User: The site I'm looking at on the target is chemically mixed: helices carrying both acidic and basic side chains, beside a loop with a histidine and aromatic rings. A binder there has to match charges and also cover greasy surface. The target is a DinB-like domain-containing protein from Actinomycetes, and the starting binder is a nanobody. Residues are numbered straight along each chain, not by an antibody scheme.

Target sequence: MEPVTPDTKDWTWVLDRPCPECGFVAADVPARDLAGRLLANAASWARVLDGGPGVTRRPAPQVWSPTEYACHVRDVHRVFDERVRLMLEEDVPHFANWDQDETAVQQRYDLQDPVVVGRELTVAASAVAERYAAVPDDAWGRAGIRSNGSEFTVESLGRYHLHDVVHHLHDVSGAMRKDT

Starting nanobody sequence: QVQLQESGGGLVAAGGSLRLSCAASGNIFSLFAMGWYRQAPGKERELVASISAFYGTYYADSVKGRFTISRDNAKNTVYLAMASLKPEDTAVYYCAASKREFSIRTGLRASTVDYWGQGTQVTVSS

Backbone model:
């Protein structure tokens, strides 16, 4: 993810075509696979955060550190867990748009302890994976609307969710390979 | 266990402004949806505004454009800035916290509130 770009707040196009950066193909992700793929991704994030003292270092002033990206991924799991719950419990709930950049600043992602973040990320990923695993077969089509007008089903929201956490793992792997 | 403490209430002339604060004790404030309810004499408690753990907001129609809810997670505090106050805004204002998020069309529902504050009186004189 780019730290400052004109249109970073709307990635819904990824549901319709492959991501050119990380290679994610939403159409290749069956609903039944979401929980397992989210857990596997969380295990990869745990390994990233166990990668030594450089995990808190920004590779450039406007590029998040691995720990800051992990804070974002943790919060993505939390946000999407609640969105799925609402979609299962209410009829066509409306979600507030989530300002990821404001959250990172206000919650001081730059100061968080990678050990704590790793545990929190694992807990959040496990919780939302259990939620997807518990979705009844006839509920994957239940709808929700983000305040910018984007419409999701539980299934498409799950694919959108998975892309985010996969994409950021790609971002962090590229940043760590450029270690100076 | 969370405890909520409201402050900032008082007497104000119509057209005036007040800012309510609600300080939360305990951990994990940043994970809670927060809200302000009010109860006027002889009326049922009603939702005024709510703010998501993820900063989404809801306002009752009667306060839109006049009230602003905000939160400061570093201080474990939620605020209600009230402007253009009217006599019908007179009520006891209650802070509310919930582990559950809400749809922005309906706001934080009272049935999902896990913790309530003690309330602070706001009186708007004509």
């Amino acid at each position: 993810m780019e730290p400052v770009t004109p249109d970073t707040k709307d990635w819904t196009w990824v549901l319709d075509r492959p991501c050119p950066e990380c290679g994610f193909v939403a159409a290749d992700v069956p609903a039944r696979d979401l929980a397992g793929r989210l857990l596997a991704n969380a295990a990869s994030w745990a390994r990233v955060l166990d990668g030594g003292p450089g995990v808190t270092r920004r590779p450039a002033p406007q590029v998040w550190s691995p720990t800051e990206y992990a804070c974002h991924v943790r919060d993505v799991h939390r946000v999407f867990d609640e969105r799925v719950r609402l979609m299962l419990e209410e009829d066509v709930p409306h979600f507030a748009n989530w300002d990821q950049d404001e959250t990172a600043v206000q919650q001081r992602y730059d100061l968080q302890d990678p050990v704590v973040v790793g545990r929190e990320l694992t807990v959040a990923a496990s919780a939302v994976a259990e939620r997807y695993a518990a979705v009844p077969d006839d509920a994957w089509g239940r709808a929700g609307i983000r305040s910018n007008g984007s419409e999701f089903t539980v299934e498409s929201l799950g694919r959108y969710h998975l892309h985010d956490v996969v994409h950021h793992l790609h971002d962090v792997s590229g940043a760590m390979r450029k270690d100076t | 266990q969370v405890q909520l403490q409201e402050s900032g209430g008082g007497l104000v002339a119509a057209g005036g402004s007040l800012r309510l604060s609600c300080a939360a004790s305990g951990n994990i404030f940043s994970l809670f949806a927060m809200g302000w309810y009010r109860q006027a004499p002889g009326k049922e408690r009603e939702l005024v505004a709510s703010i998501s753990a993820f900063y989404g907001t809801y306002y009752a129609d009667s306060v839109k454009g006049r009230f602003t809810i905000s939160r400061d997670n570093a201080k474990n505090t939620v605020y209600l800035a009230m402007a253009s106050l009217k006599p019908e805004d007179t009520a006891v204002y209650y802070c509310a916290a919930s582990k559950r998020e809400f749809s922005i069309r309906t706001g934080l529902r009272a049935s999902t509130v896990d913790y309530w504050g003690q309330g602070t009186q706001v009186t708007v004189s004509s």

How does the starting design hold on, and how far can I trust the answers?

Model: The structures and the binding outcomes are all computed, so take each one as a prediction, not a measurement. In the starting model, the binder's CDR3 does most of the work. Its Arg100 forms a salt bridge with target Glu89 but also crowds target Arg85, a like charge. Binder Ser103, Ile104 and Arg105 grip the target loop around His94. From CDR2, binder Phe54 covers target Arg78, Val79 and Trp98, while Tyr55 hydrogen-bonds to target Gln106.

User: Take two CDR3 swaps together: phenylalanine 102 to tyrosine and isoleucine 104 to serine. Phe102 makes only light contact with target Leu86 and His94. Ile104 packs against target His94 and Ala96, and its backbone pairs with that of His94. Does predicted binding rise?

Model: No, it is predicted to fall, by a plain margin, so the starting design stays the running best. The model gives no reliable placement for either new side chain. Serine's small size may cost contact at 104, but the pair doesn't show which swap matters.

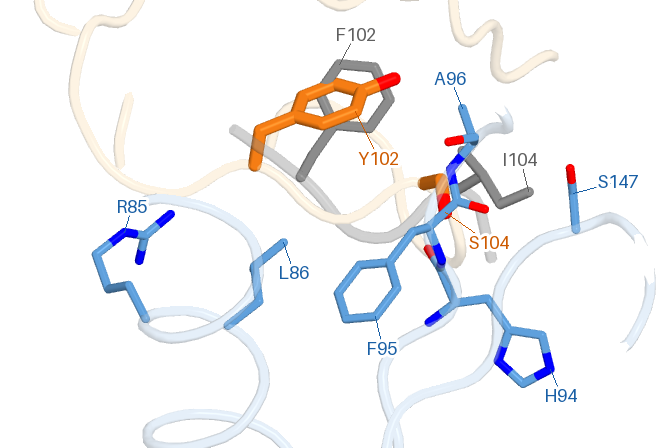
Phenylalanine 102 to tyrosine and isoleucine 104 to serine near target Leu86, His94 and Ala96, with the old side chains gray, the new ones orange and the target's residues blue; the variant is laid onto the earlier design's pose. Dashes in these pictures mark polar contacts in a single prediction; the text follows the consensus of the predictions, so the two can differ.

User: Now arginine 100 to histidine, alone. The old side chain has that salt bridge with target Glu89 and the uneasy closeness to target Arg85. Should I expect a boost?

Model: Yes, a large boost is predicted, and His100 joins the running best. Histidine hydrogen-bonds to target Glu82 and Arg85 and still packs against Arg85. Tyr55 loses its hydrogen bond to Gln106. The likely gain is relief from arginine's charge clash with Arg85, which would outweigh the lost salt bridge.

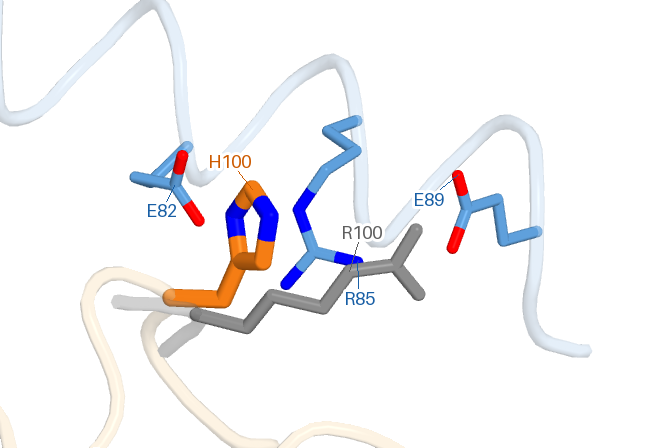
Arginine 100 to histidine beside target Glu82, Arg85 and Glu89.

User: On that background, lysine 99 to tyrosine plus histidine 100 to glutamate. Lys99 only grazes target Glu82; His100 has the contacts you just described. Does this design weaken or strengthen the predicted association?

Model: It weakens it, by a large margin, and the running best is unchanged. Neither new residue can be placed with confidence. One plausible reason is charge: a glutamate at 100 would sit near target Glu82 and Glu89. The lysine is lost at the same time, though, so the blame can't be divided.

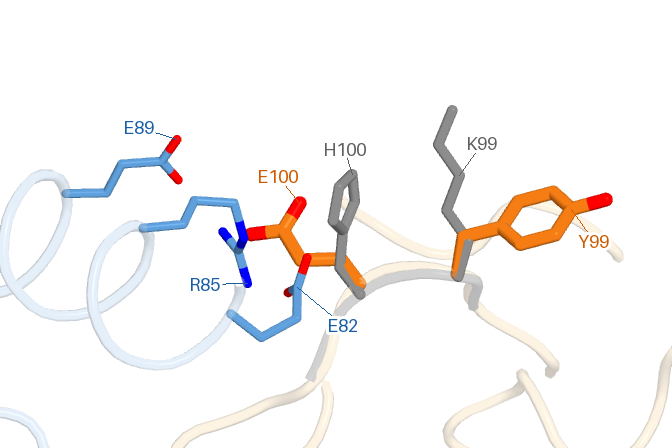
Lysine 99 to tyrosine and histidine 100 to glutamate near target Glu82, Arg85 and Glu89, with the variant laid onto the earlier design's pose.

User: Next, isoleucine 104 to glutamine with arginine 105 to phenylalanine. Ile104 now packs against target His94, Phe95 and Ala96 and keeps its backbone pairing with His94. Arg105 lies against His94 too. Does this strengthen the predicted hold?

Model: No, predicted binding gets much weaker, and the running best stands. The model offers no dependable position for either side chain, so the contacts don't explain the drop, and neither swap is tested alone.

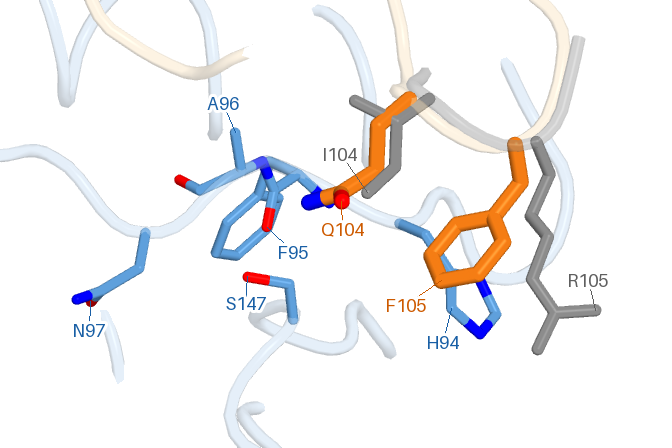
Isoleucine 104 to glutamine and arginine 105 to phenylalanine by target His94, Phe95 and Ala96, with the variant laid onto the earlier design's pose.

User: Over to CDR2: tyrosine 55 to glutamate and glycine 56 to methionine. Tyr55 packs against target Gln106, and Gly56 lightly meets target Ala96. Do we lose predicted affinity?

Model: Yes, affinity is predicted to fall sharply, and the running best is kept. Neither replacement settles into a trustworthy pose. A glutamate at 55 may be unwelcome near target Glu102, but the methionine could be at fault instead.

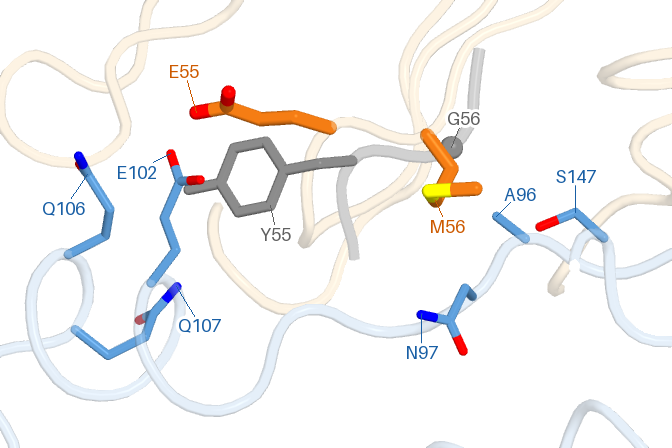
Tyrosine 55 to glutamate and glycine 56 to methionine near target Ala96, Glu102 and Gln106, with the variant laid onto the earlier design's pose.

User: What about phenylalanine 54 to glycine together with histidine 100 to phenylalanine? Phe54 covers target Val79 and Trp98; His100 hydrogen-bonds to target Glu82 and Arg85. Does predicted binding go up?

Model: No, it is predicted to drop a long way, and the running best doesn't change. The modelled placement of both residues is unreliable. Glycine has no side chain to cover the greasy patch, and phenylalanine's side chain can't hydrogen-bond, so either loss could contribute.

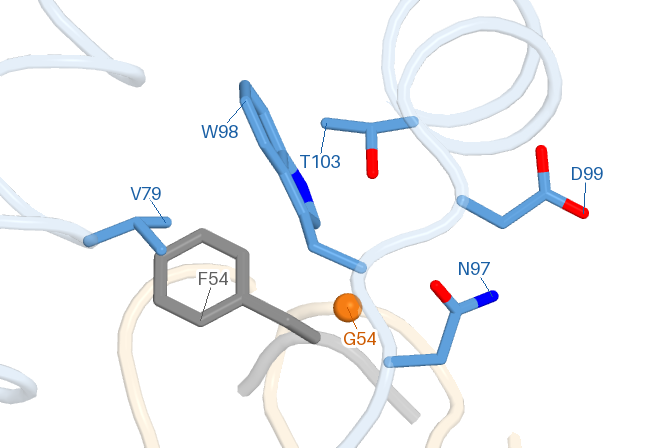
Phenylalanine 54 to glycine beside target Val79, Trp98 and Asp99.

User: Try histidine 100 to phenylalanine again, this time with serine 30 to proline in CDR1. Ser30 makes only slight contact with target Gln107. Is a predicted boost likely?

Model: No, expect a steep predicted decline; the running best holds. Again there is no clear pose for the new residues. Phenylalanine 100 now appears in two poor designs, which fits a need for polarity beside Glu82 and Arg85, but it has had a partner each time.

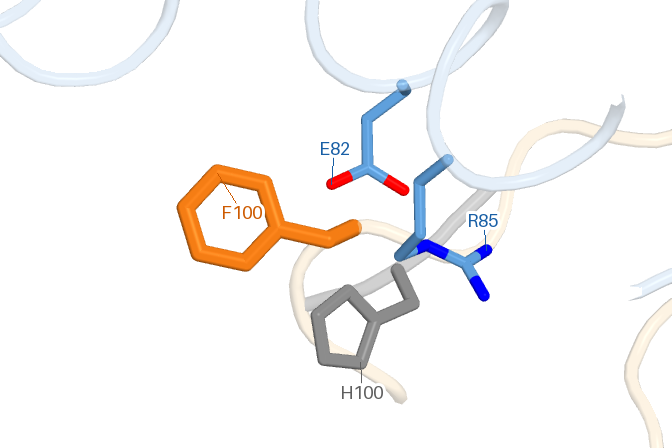
Histidine 100 to phenylalanine beside target Glu82 and Arg85, with the variant laid onto the earlier design's pose.

User: Then tyrosine 55 to tryptophan and lysine 99 to phenylalanine. Tyr55 rests on target Gln106, and Lys99 skims target Glu82. Weaker or stronger, by prediction?

Model: Much weaker, by prediction, and the running best remains. Neither aromatic is placed confidently. Losing lysine's positive charge near Glu82 may hurt, but the tryptophan is just as open to suspicion.

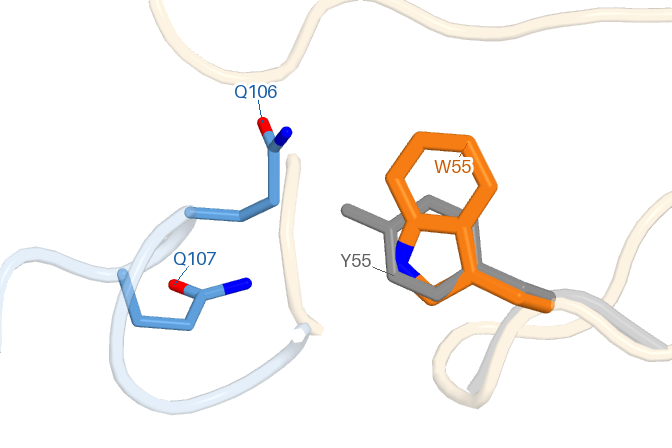
Tyrosine 55 to tryptophan near target Gln106 and Gln107, with the variant laid onto the earlier design's pose.

User: Now two acidic swaps: leucine 31 to glutamate in CDR1 and threonine 112 to aspartate in CDR3. Leu31 packs against target Arg78, while Thr112 has no lasting contact with the target. Does the predicted hold improve?

Model: Yes, it is predicted to strengthen plainly, and both swaps enter the running best. Asp112 forms a salt bridge with target Arg85, the likeliest source of the gain. Glu31 only brushes target Gln107. Elsewhere, His100 packs against Glu82, and Arg105's side chain hydrogen-bonds to the backbone of target Asp91 and Val92. The two swaps are not separated here.

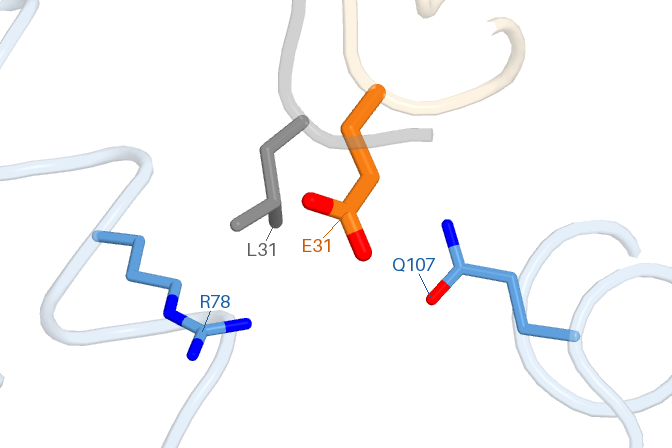
Leucine 31 to glutamate near target Arg78 and Gln107.

User: With those in place, serine 52 to arginine and phenylalanine 54 to tryptophan. Ser52 lightly touches target Ala96; Phe54 covers target Val79 and Trp98. Does this cost predicted affinity?

Model: Yes, a great deal of it, so the running best stays. Arg52 finds no stable partner. Trp54 moves onto Gln106 and gives up Val79 and Trp98. Tyr55 picks up Ala96 and Trp98, and Glu101 gains Leu86 but loses its backbone hydrogen bond to Arg85. Tryptophan's larger size may not suit Phe54's place, though the arginine confounds that reading.

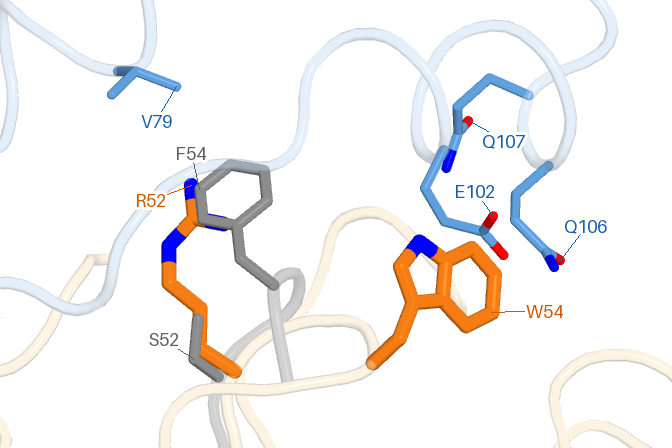
Serine 52 to arginine and phenylalanine 54 to tryptophan near target Val79, Glu102 and Gln106, with the old binder laid onto the new pose.

User: Tyrosine 55 to asparagine, by itself. In the running best, Tyr55 makes only light contact with target Glu102 and Gln106. Does predicted binding rise?

Model: No, it stays about level by prediction, and the running best keeps its tyrosine. Asn55 has no lasting target contact, and Arg105 loses its hydrogen bonds to the backbone of Asp91 and Val92. Tyr55 was contributing little contact here, which may be why its loss costs so little.

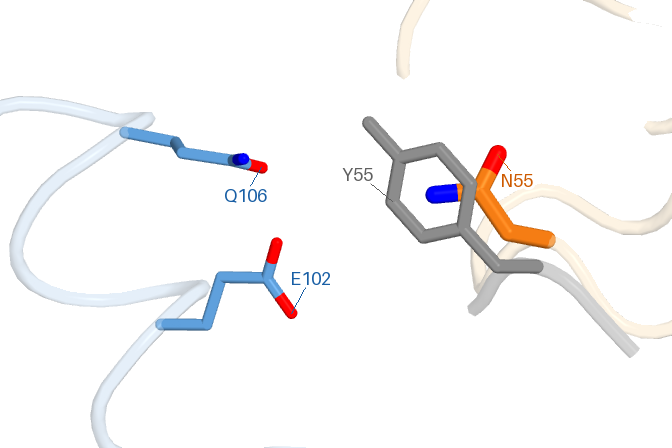
Tyrosine 55 to asparagine near target Glu102 and Gln106.

User: Aspartate 112 to asparagine keeps the size but removes the charge, and with it the salt bridge to target Arg85. Should I expect a predicted gain?

Model: No, expect a large predicted loss; the running best keeps Asp112. Asn112 only grazes Arg85. Binder Arg109 loses its salt bridge with target Glu89, and binder Thr106 its hydrogen bond to target Glu90. Because this swap stands alone, it points to Asp112's negative charge as important.

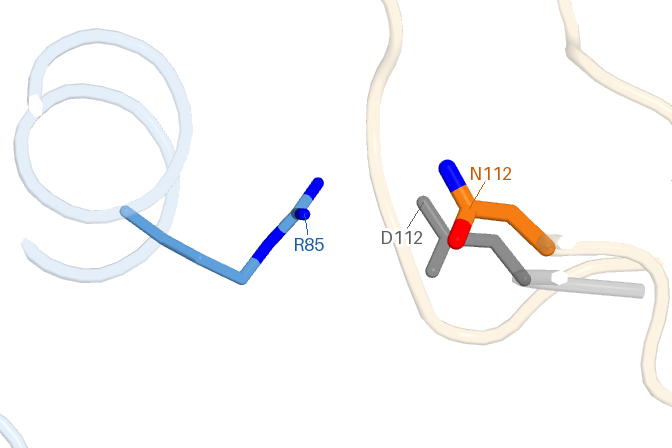
Aspartate 112 to asparagine beside target Arg85.

User: Serine 103 to aspartate, then. Ser103 packs against target Pro93, and its side chain hydrogen-bonds to the backbone of target His94. Does the swap weaken or strengthen the predicted association?

Model: It weakens it severely, by prediction, and the running best is untouched. Asp103 keeps the hydrogen bond and packs against Pro93 and His94, but it lies close to target Glu90, a like charge that probably repels it. The pose shifts, and Arg105 and Thr106 lose their hydrogen bonds to Asp91 and Glu90.

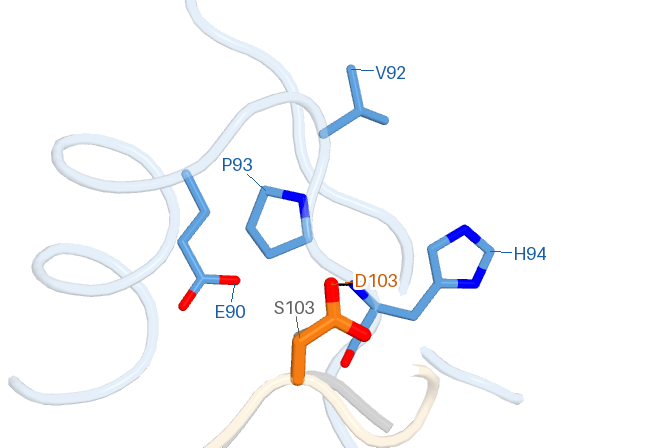
Serine 103 to aspartate near target Glu90, Pro93 and His94.

User: Phenylalanine 54 to serine, alone. The ring covers target Val79 and Trp98. Does this firm up the predicted grip?

Model: No, the grip is predicted to be plainly weaker, and Phe54 stays in the running best. Ser54 still meets Trp98 but loses Val79. A small polar side chain likely covers this greasy patch less well.

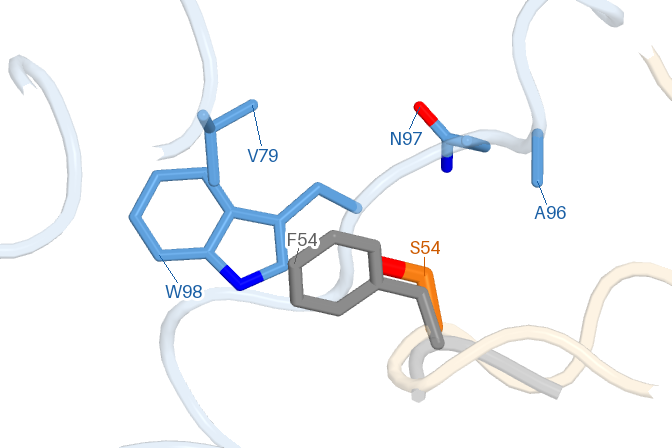
Phenylalanine 54 to serine near target Val79 and Trp98.

User: Isoleucine 104 to glutamate. Ile104 packs against target His94 and Ala96, with its backbone paired to His94. Do we lose predicted affinity?

Model: No, we plainly gain it, by prediction, and Glu104 becomes part of the running best. The backbone pairing survives, and the side chain now packs against His94, Phe95 and Ser147. Phe54 adds contact with target Asp75 and a backbone pairing with Asp99, and Tyr55 packs against Glu102. Against that, Ser103 loses Pro93, and Arg105 loses its hydrogen bonds to Asp91 and Val92. The broader packing may explain the gain.

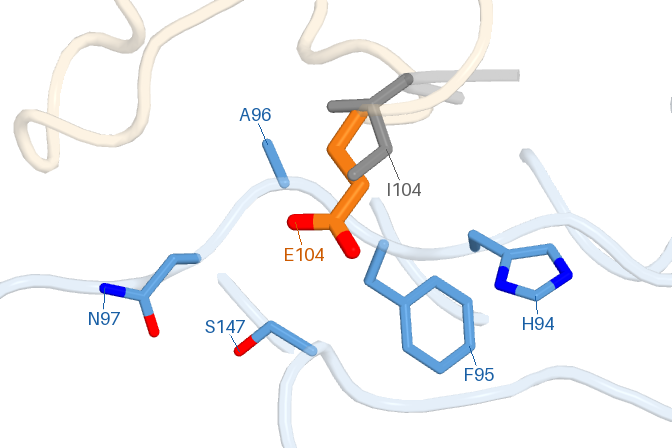
Isoleucine 104 to glutamate near target His94, Phe95 and Ser147.

User: Which design comes out on top overall?

Model: The last one, which carries Glu31, His100, Glu104 and Asp112. It is predicted to bind far better than the starting design. In its model, Glu31 now forms a salt bridge with target Arg78.

Final nanobody sequence: QVQLQESGGGLVAAGGSLRLSCAASGNIFSEFAMGWYRQAPGKERELVASISAFYGTYYADSVKGRFTISRDNAKNTVYLAMASLKPEDTAVYYCAASKHEFSERTGLRASDVDYWGQGTQVTVSS

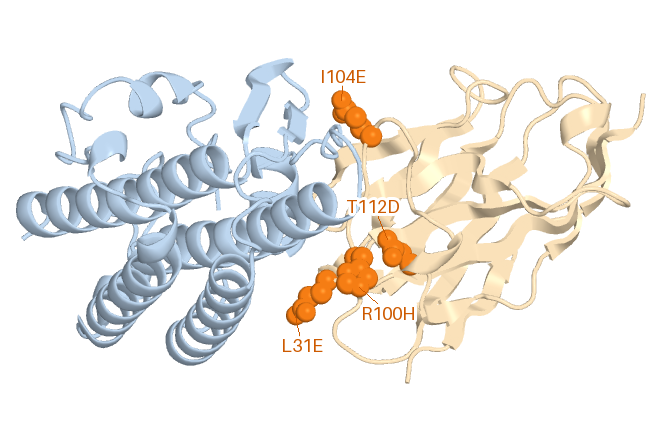
The whole final complex, with the target pale blue, the binder pale orange and the side chains that differ from the start shown as orange spheres.

User: So what does this target want from a binder?

Model: The predictions favor matching its charges one by one. Facing target Arg85, they favor a negative side chain at binder 112, where neutral asparagine does much worse. At 100 they favor histidine, a polar residue that reaches both Glu82 and Arg85; arginine is weaker there, and glutamate and phenylalanine appear only in poor paired designs. Arg109, never swapped, forms salt bridges with target Glu89 and Glu90 in the final model.

Along the target's His94 loop, they favor a small, uncharged serine at 103, since aspartate there meets Glu90. At 104, glutamate beats isoleucine; serine and glutamine fall short only alongside other swaps, so polarity alone doesn't settle that position.

Over Val79 and Trp98, they favor phenylalanine at 54. Serine is weaker, and glycine and tryptophan also fare badly, though in pairs. Position 55 looks more forgiving, as asparagine roughly matches tyrosine. Glu31 suits Arg78 in the final model, but its own effect is never isolated.

What to avoid, then, is a like charge near Glu90 or Arg85, the loss of Asp112's charge, and a shrunken side chain at 54. Aromatics in place of Lys99 also look risky, with the caution that they were only tried in pairs.